# Edits to a minibinder against the Atg27 MRH domain

The target is the MRH domain of autophagy-related protein 27 (Atg27) from *Vanderwaltozyma polyspora*.

Target sequence: LKCANNRVLRKYHIDKHSAKKSVARDTPPSKTTEKWYVNPCEEHPADDIYDGCDKSDDICGIVMVDLPVFNKDPFVIKRIEATDMASFTATEESNALVLRYTGISWGQNMVAANIRYFCDKNSNEDEITSSIWANNDISIIIKGPSGCKK

Starting binder sequence: MSKKERIRKEAQELAEEIIRAGLDKSGIKREAKAFLRRKVSEYGIDLNVEQVADLIDSIVDQLDDKATKGQTAKFVRTLMAAVAPILVLALP

The predicted pose of the binder on its target:
């Protein structure tokens, strides 16, 4: 997205940041890794993205399973990618900047993504603090400078 | 019982049925892949089913043709315990 051209987003520091998170879980006999990348503004160049994500992605989510007991390499079981081709809205809630992407293809399904930014003036970086899948939606919470008004 | 718990339970039950029936590699492959396809259909799971079916075949090919009944049982239990999280994590 060109965030400077959006009436809501241009009021925020969102055009200067991206957010990444990788979470590993040990669920024997498998191991699971969930990776998220959020970079909604094209003014901020894609940087150090995960393998399997595209530099043009506003949102990239990957879930991988590893089966070391069978000497199998990790493989992707879920991938969600949102670009400026998705339907997009930005709104302000009382304490959050909210981005909603709809019409995201995921296999034969259409999913939506909700990204909530909360301001944290004490941080120089955005941090993904939550990622929850429910009812064909992914809800992501980010705390950091992006949620702060200019 | 949650979908996750049901998938795990049914995977374990199928493992014990395969062991009790004394199925060979071909039978193990058939039954594990049939379970995969049933759960994908039952729960509307968005998964590359053929990729996982090929993975199951590749894993079962690792079972030594000279494996003992005990070794085969452990292998089948481990296989089905691995299939369950693939399905669970792919739930919508």
């Amino acid at each position: 997205l060109k965030c400077a051209n959006n009436r809501v987003l241009r009021k925020y520091h969102i055009d200067k940041h991206s957010a990444k998170k990788s979470v590993a879980r040990d669920t024997p006999p498998s191991k699971t890794t969930e990776k998220w990348y959020v970079n909604p503004c094209e003014e901020h160049p894609a940087d150090d993205i995960y393998d399997g994500c595209d530099k043009s992605d506003d949102i990239c989510g990957i879930v991988m399973v590893d089966l070391p007991v069978f000497n199998k390499d990790p493989f992707v079981i879920k991938r969600i990618e949102a670009t400026d081709m998705a339907s997009f809205t930005a709104t302000e809630e009382s304490n959050a900047l909210v981005l909603r992407y709809t019409g995201i293809s995921w296999g034969q399904n259409m999913v939506a993504a909700n990204i909530r930014y909360f301001c944290d003036k004490n941080s120089n970086e955005d941090e993904i603090t939550s990622s929850i899948w429910a009812n064909n939606d992914i809800s992501i919470i980010i705390k950091g400078p992006s949620g702060c008004k200019k | 019982m949650s979908k996750k718990e049901r998938i795990r339970k049914e995977a374990q039950e199928l493992a014990e049925e395969i062991i009790r029936a004394g199925l060979d590699k071909s039978g193990i492959k058939r039954e594990a892949k049939a379970f995969l396809r049933r759960k994908v259909s039952e729960y509307g799971i968005d998964l590359n089913v053929e990729q996982v079916a090929d993975l199951i075949d590749s894993i079962v090919d690792q079972l030594d043709d000279k494996a003992t009944k005990g070794q085969t049982a452990k292998f089948v239990r481990t296989l089905m315990a691995a299939v369950a999280p693939i399905l669970v994590l792919a739930l919508p």

All structures and effects on binding described here are computed, not measured.

## Trial 1: K3E

Binder K3, in helix 1, has no stable contact with the target. Changing it to glutamate is predicted to be neutral, and the edit is not kept. E3 makes no contact either, which probably explains why the charge reversal matters little.

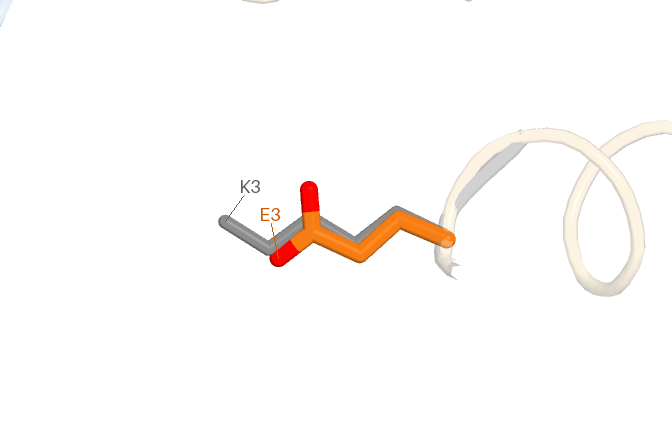
K3E, with the old side chain gray and the new one orange; target residues, blue in close-ups, are too distant to appear. Dashes in these pictures mark polar contacts in a single prediction; the discussion ignores those that don't recur across predictions.

## Trial 2: T78Y

Binder T78, in helix 4, rests against target P29, V69 and F70. With tyrosine here, predicted affinity falls, so threonine stays. Y78 retains target V69 and F70 but loses P29, suggesting that the site suits a compact side chain better than a ring.

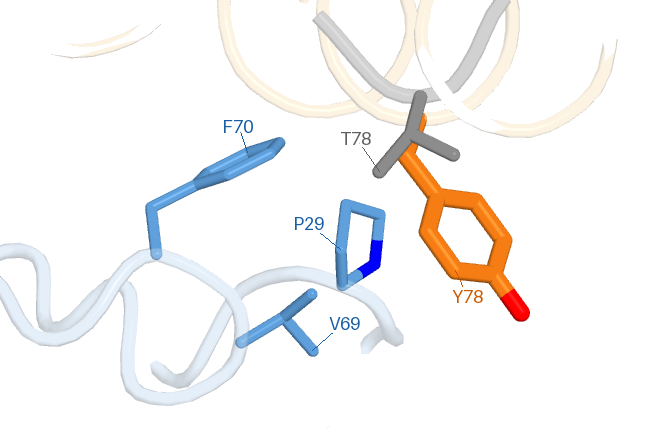
T78Y with target P29, V69 and F70.

## Trial 3: A53S/L79Y

Binder A53, in helix 3, has no lasting target contact, while L79, in helix 4, grazes target F70. The pair is predicted to be strongly deleterious and is discarded. The complex cannot be modelled reliably, so contacts offer no explanation, and this trial does not separate the two edits.

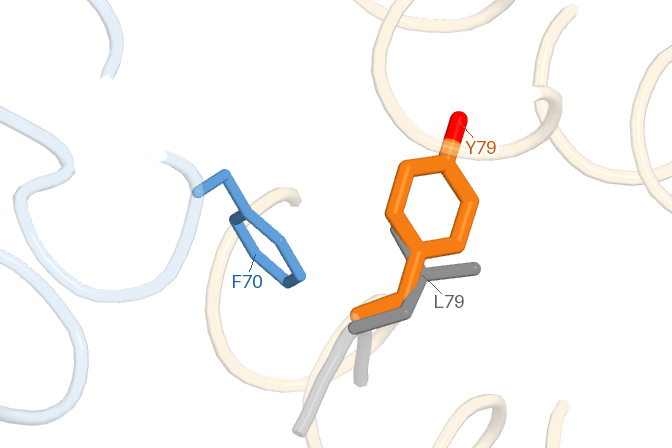
L79Y with target F70.

## Trial 4: D46Q

Binder loop residue D46 lies against target W106 and G107 and hydrogen-bonds to the G107 backbone. Glutamine leaves predicted affinity about the same and is not adopted. Q46 touches target W106 and N109 and hydrogen-bonds to N136, but binder L47 and L89 lose target I77. The gains and losses may cancel.

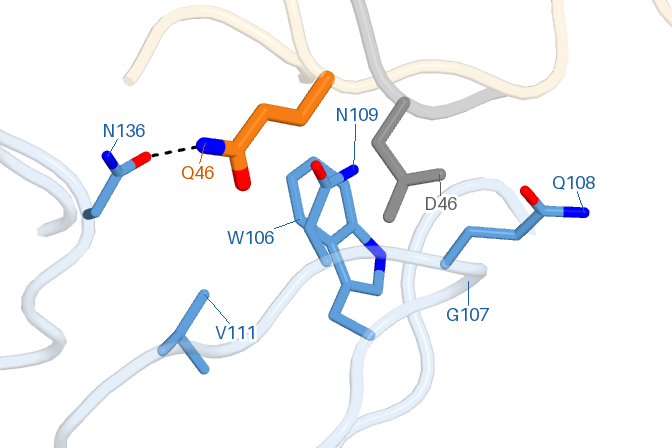
D46Q with target W106, G107, N109 and N136.

## Trial 5: L55P

Binder L55, in helix 3, contacts target K72 and F75. The proline variant is expected to be a much weaker binder and is dropped. P55 keeps only target F75, and helix 4 loses contacts with target V69 and F70. Proline lacks a backbone amide hydrogen and probably distorts helix 3.

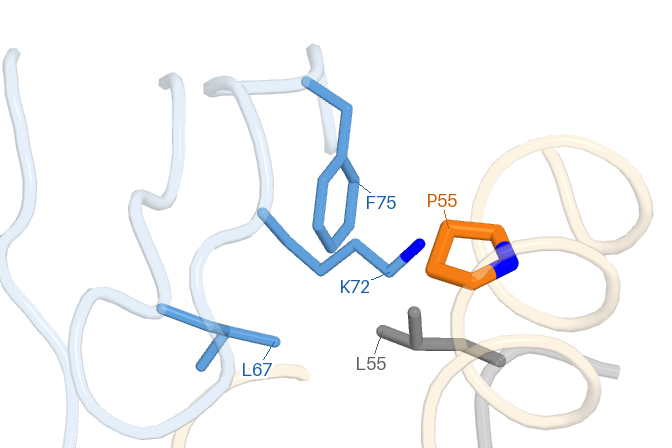
L55P with target L67, K72 and F75.

## Trial 6: D46N

This edit swaps binder D46, which touches target W106 and G107, for an amide of similar size. It is predicted to be beneficial, giving a new best design so far. N46 stays against target W106 and hydrogen-bonds to its backbone instead of that of G107. Since glutamine brings no predicted gain, removing the charge seems insufficient; the shorter amide may meet the backbone at a better distance.

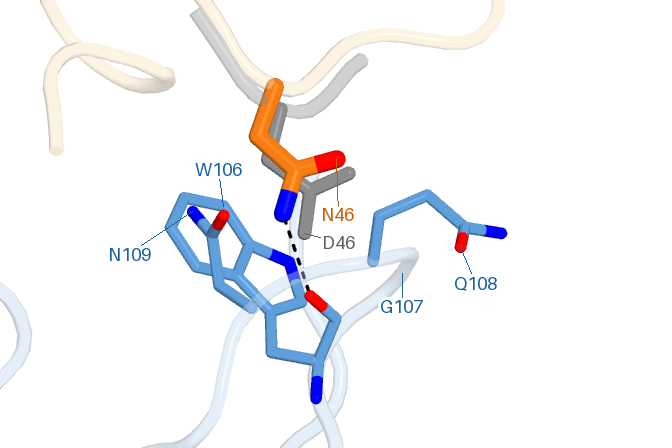
D46N with target W106, G107, Q108 and N109.

## Trial 7: Q62M

Binder Q62, in helix 3, hydrogen-bonds to the backbone of target F70. Predicted affinity falls with methionine, and Q62 is retained. M62 touches target F70 but cannot reproduce the bond, a likely cause of the drop. Binder L55 and I86 also lose target F75.

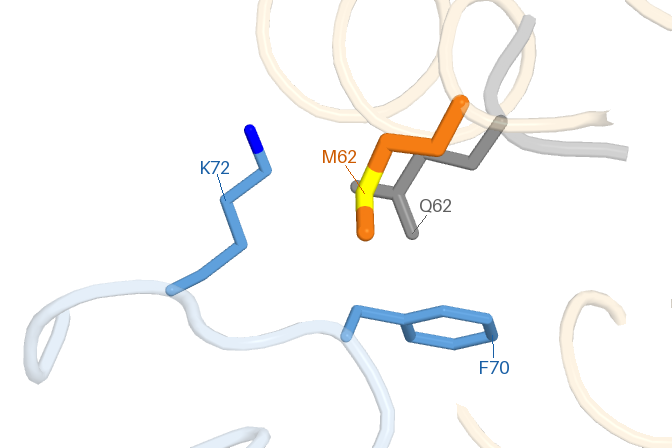
Q62M with target F70 and K72.

## Trial 8: N46D/D64S

Both edits lie in binder loops: N46 hydrogen-bonds to the target W106 backbone, and D64 has no persistent target contact. Together they are predicted to be strongly deleterious, and neither is kept. D46 gains a salt bridge with target K78 and hydrogen bonds to W106 and G107, while binder L89 loses its backbone bond to target K78. These contacts do not readily explain so large a drop. Undoing D46N presumably accounts for some of it, and D64S may disturb the binder's own loop.

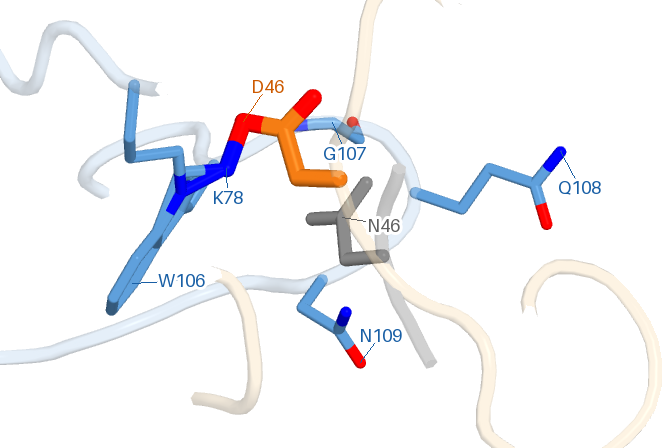
N46D with target K78, W106, G107 and N109.

## Trial 9: A53S

Binder A53, in helix 3 and without a regular target partner, now becomes serine on its own. The edit is predicted to be neutral and is set aside. S53 also stays off the target. This tolerance points to L79Y as the likelier source of the loss in trial 3.

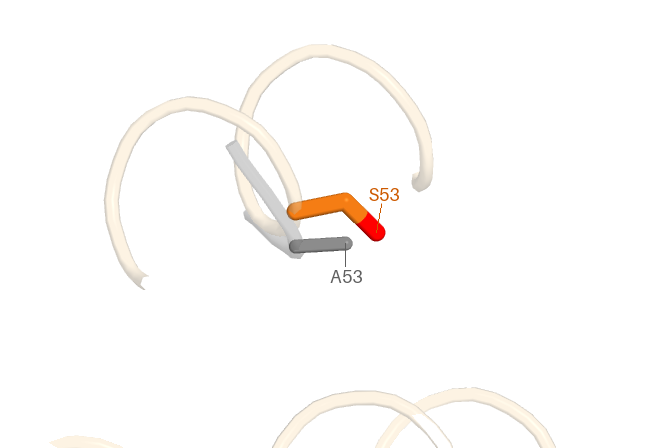
A53S, with no target residue near enough to draw.

## Trial 10: G44K

Binder loop residue G44 makes no sustained contact with the target. The lysine variant is expected to be a weaker binder and does not replace the best design so far. K44 only brushes target N109, while target F75 shifts from binder L55 and I86 to L47, Q51 and V52. Losing glycine's flexibility may alter how the binder sits.

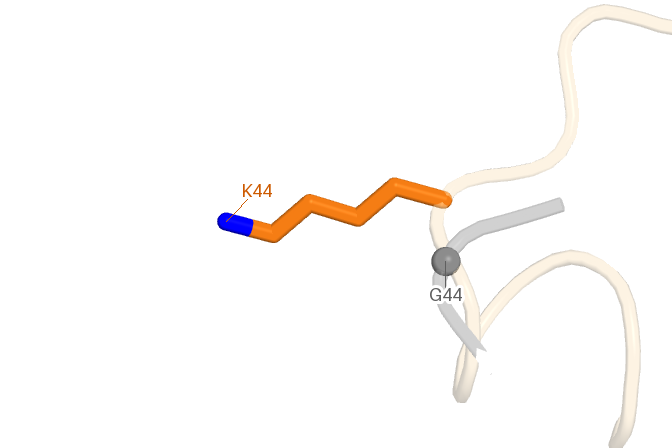
G44K, with no target residue in drawing range.

## Trial 11: A81W

Binder A81, in helix 4, sits against target P29. Predicted affinity hardly moves with tryptophan, so alanine remains. W81 covers target P28 and P29, but binder T78 loses target P29. The ring appears to redistribute packing without improving it.

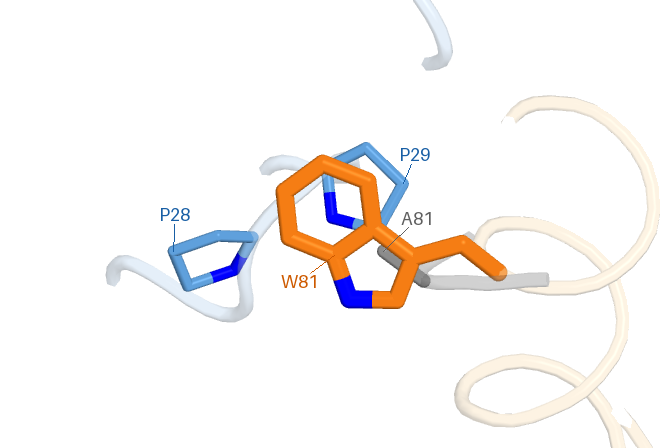
A81W with target P28 and P29.

## Trial 12: I86F

Binder I86, in helix 4, contacts target F75. Phenylalanine is predicted to be neutral and is not carried forward. F86 spreads across target V65, L67, F75 and I77. This hydrophobic patch seems to accept either residue; the contacts do not explain why wider coverage brings no gain.

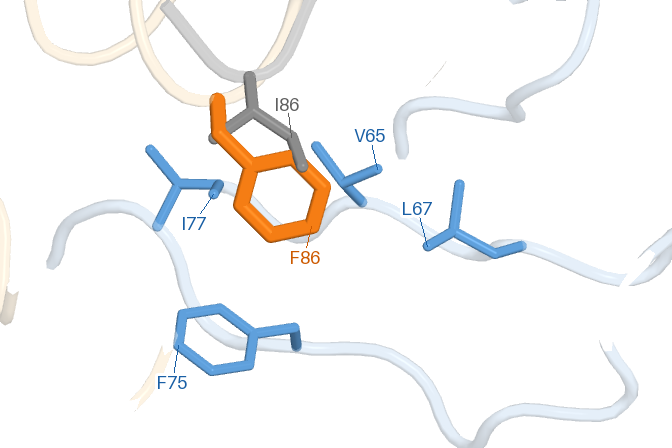
I86F with target V65, L67, F75 and I77.

## Trial 13: L79N

Binder L79 lightly touches target F70 from helix 4. With asparagine, predicted affinity falls sharply, and the edit is rejected. N79 contacts target F70, but binder F75 loses that ring, and binder S58 and I59 lose target K72. A polar group here may upset the packing that positions helices 3 and 4.

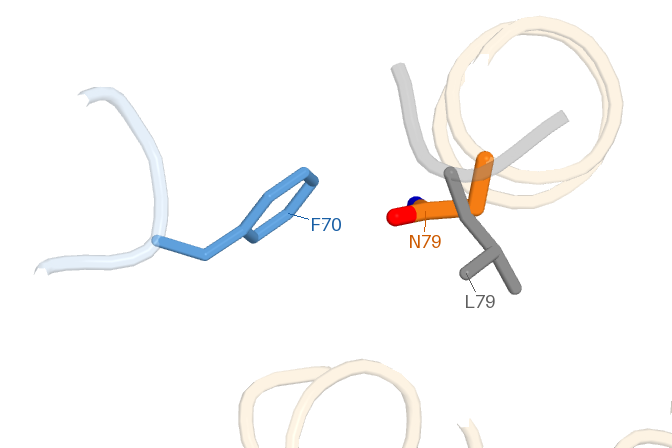
L79N with target F70.

## Trial 14: S58W

Binder S58, in helix 3, hydrogen-bonds to target K72. Tryptophan is predicted to be strongly deleterious, so serine stays. W58 lies against target F70 and K72 without that bond. Binder I59 also loses target K72, and binder Q62 and F75 lose target F70, suggesting that the bulky ring crowds out its neighbours.

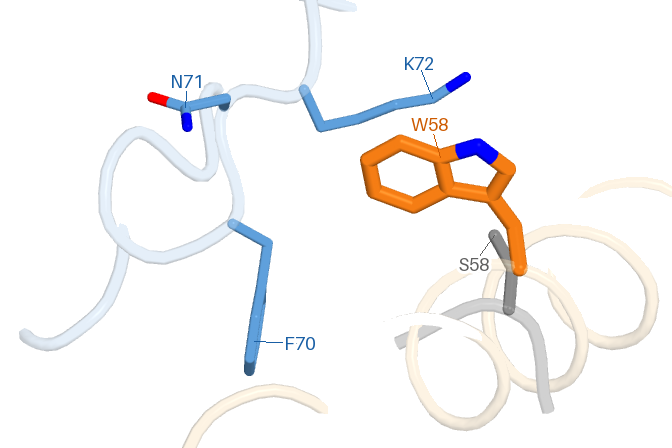
S58W with target F70, N71 and K72.

## Trial 15: L79F

Here binder L79, in marginal contact with target F70, becomes phenylalanine. The variant is expected to bind about as well as the best design so far and is not retained. F79 likewise only skims target F70. Alongside the asparagine and tyrosine variants, this suggests that the position tolerates extra size but needs a fully nonpolar side chain.

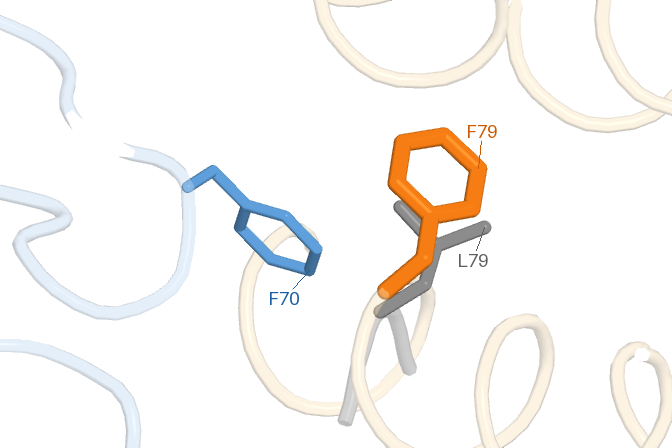
L79F with target F70.

## Trial 16: G44K/P85I

Binder loop residue G44 has no stable target contact, and P85, in helix 4, just reaches target S30. Predicted affinity rises with the pair, and both edits join D46N in the best design so far. K44 hydrogen-bonds through its backbone to target N109, and I85 lightly contacts target T27, P28, P29 and S30. Binder N46 gains target G107, and binder L91 regains its backbone bond to target K78.

Because G44K alone is predicted to be deleterious, P85I makes the difference in this background, perhaps by relieving proline's constraint on helix 4. P85I is not tried alone, so whether K44 helps is unknown.

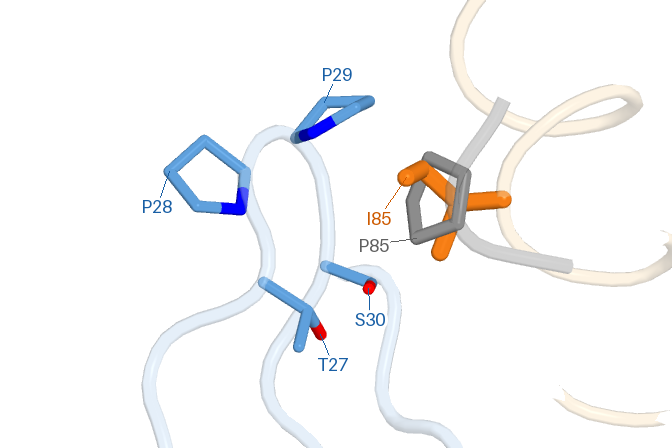
P85I with target T27, P28, P29 and S30.

## Trial 17: Q71E

Binder Q71, in helix 4, makes no consistent contact with the target. Glutamate is predicted to be slightly beneficial and is kept. E71 also has no target partner, so contacts leave the small gain unexplained.

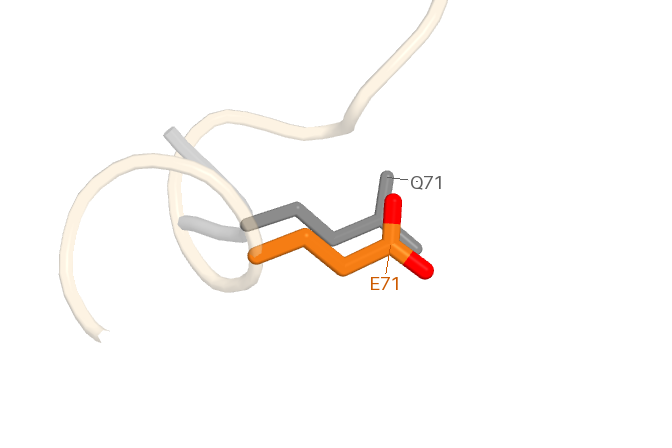
Q71E, with no target residue close enough to show.

## D46N/G44K/P85I/Q71E and what the target favors

The best design overall carries these four edits and is expected to be a much stronger binder than the starting design. Its interface is modelled with confidence.

Final binder sequence: MSKKERIRKEAQELAEEIIRAGLDKSGIKREAKAFLRRKVSEYKINLNVEQVADLIDSIVDQLDDKATKGETAKFVRTLMAAVAIILVLALP

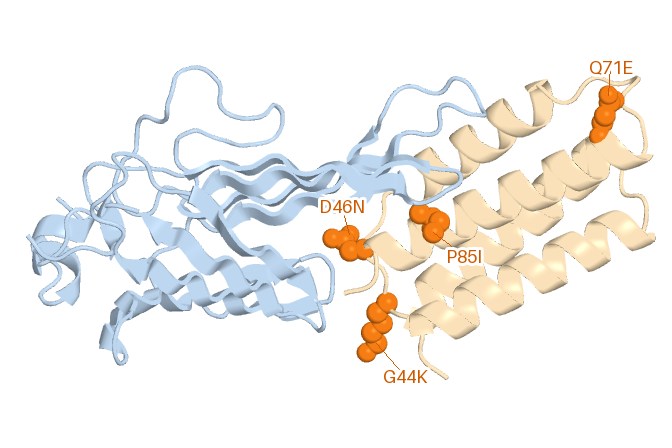
The final complex, with the target pale blue, the binder pale orange and the side chains that differ from the start as orange spheres.

The predictions favor a largely nonpolar face on binder helices 3 and 4. Binder L55, I59, F75 and I86 cover target F70, K72 and F75, while binder T78, A81 and A82 meet target P29, L67, V69 and F70. Binder L89 and loop residue L47 cover target I77. Binder position 78 appears to suit a compact side chain, and position 79 a fully hydrophobic one. Isoleucine is preferred to proline at 85, at least alongside K44.

Around this face, the predictions favor well-fitted polar groups on the binder: serine at 58 for target K72, glutamine at 62 for the target F70 backbone, and asparagine at 46 beside target W106 and G107, although its hydrogen bond is absent from the final model. The binder backbone adds bonds from K44 to target N109, from L89 and L91 to target K78, and from P92 to target N135 and N136.

The predictions argue against proline at binder position 55, bulky rings at 58 or 78, polar groups at 79, and trading the hydrogen bond at 62 for packing. Larger aromatics at 81 and 86 are tolerated, but their extra contacts bring no predicted gain in affinity.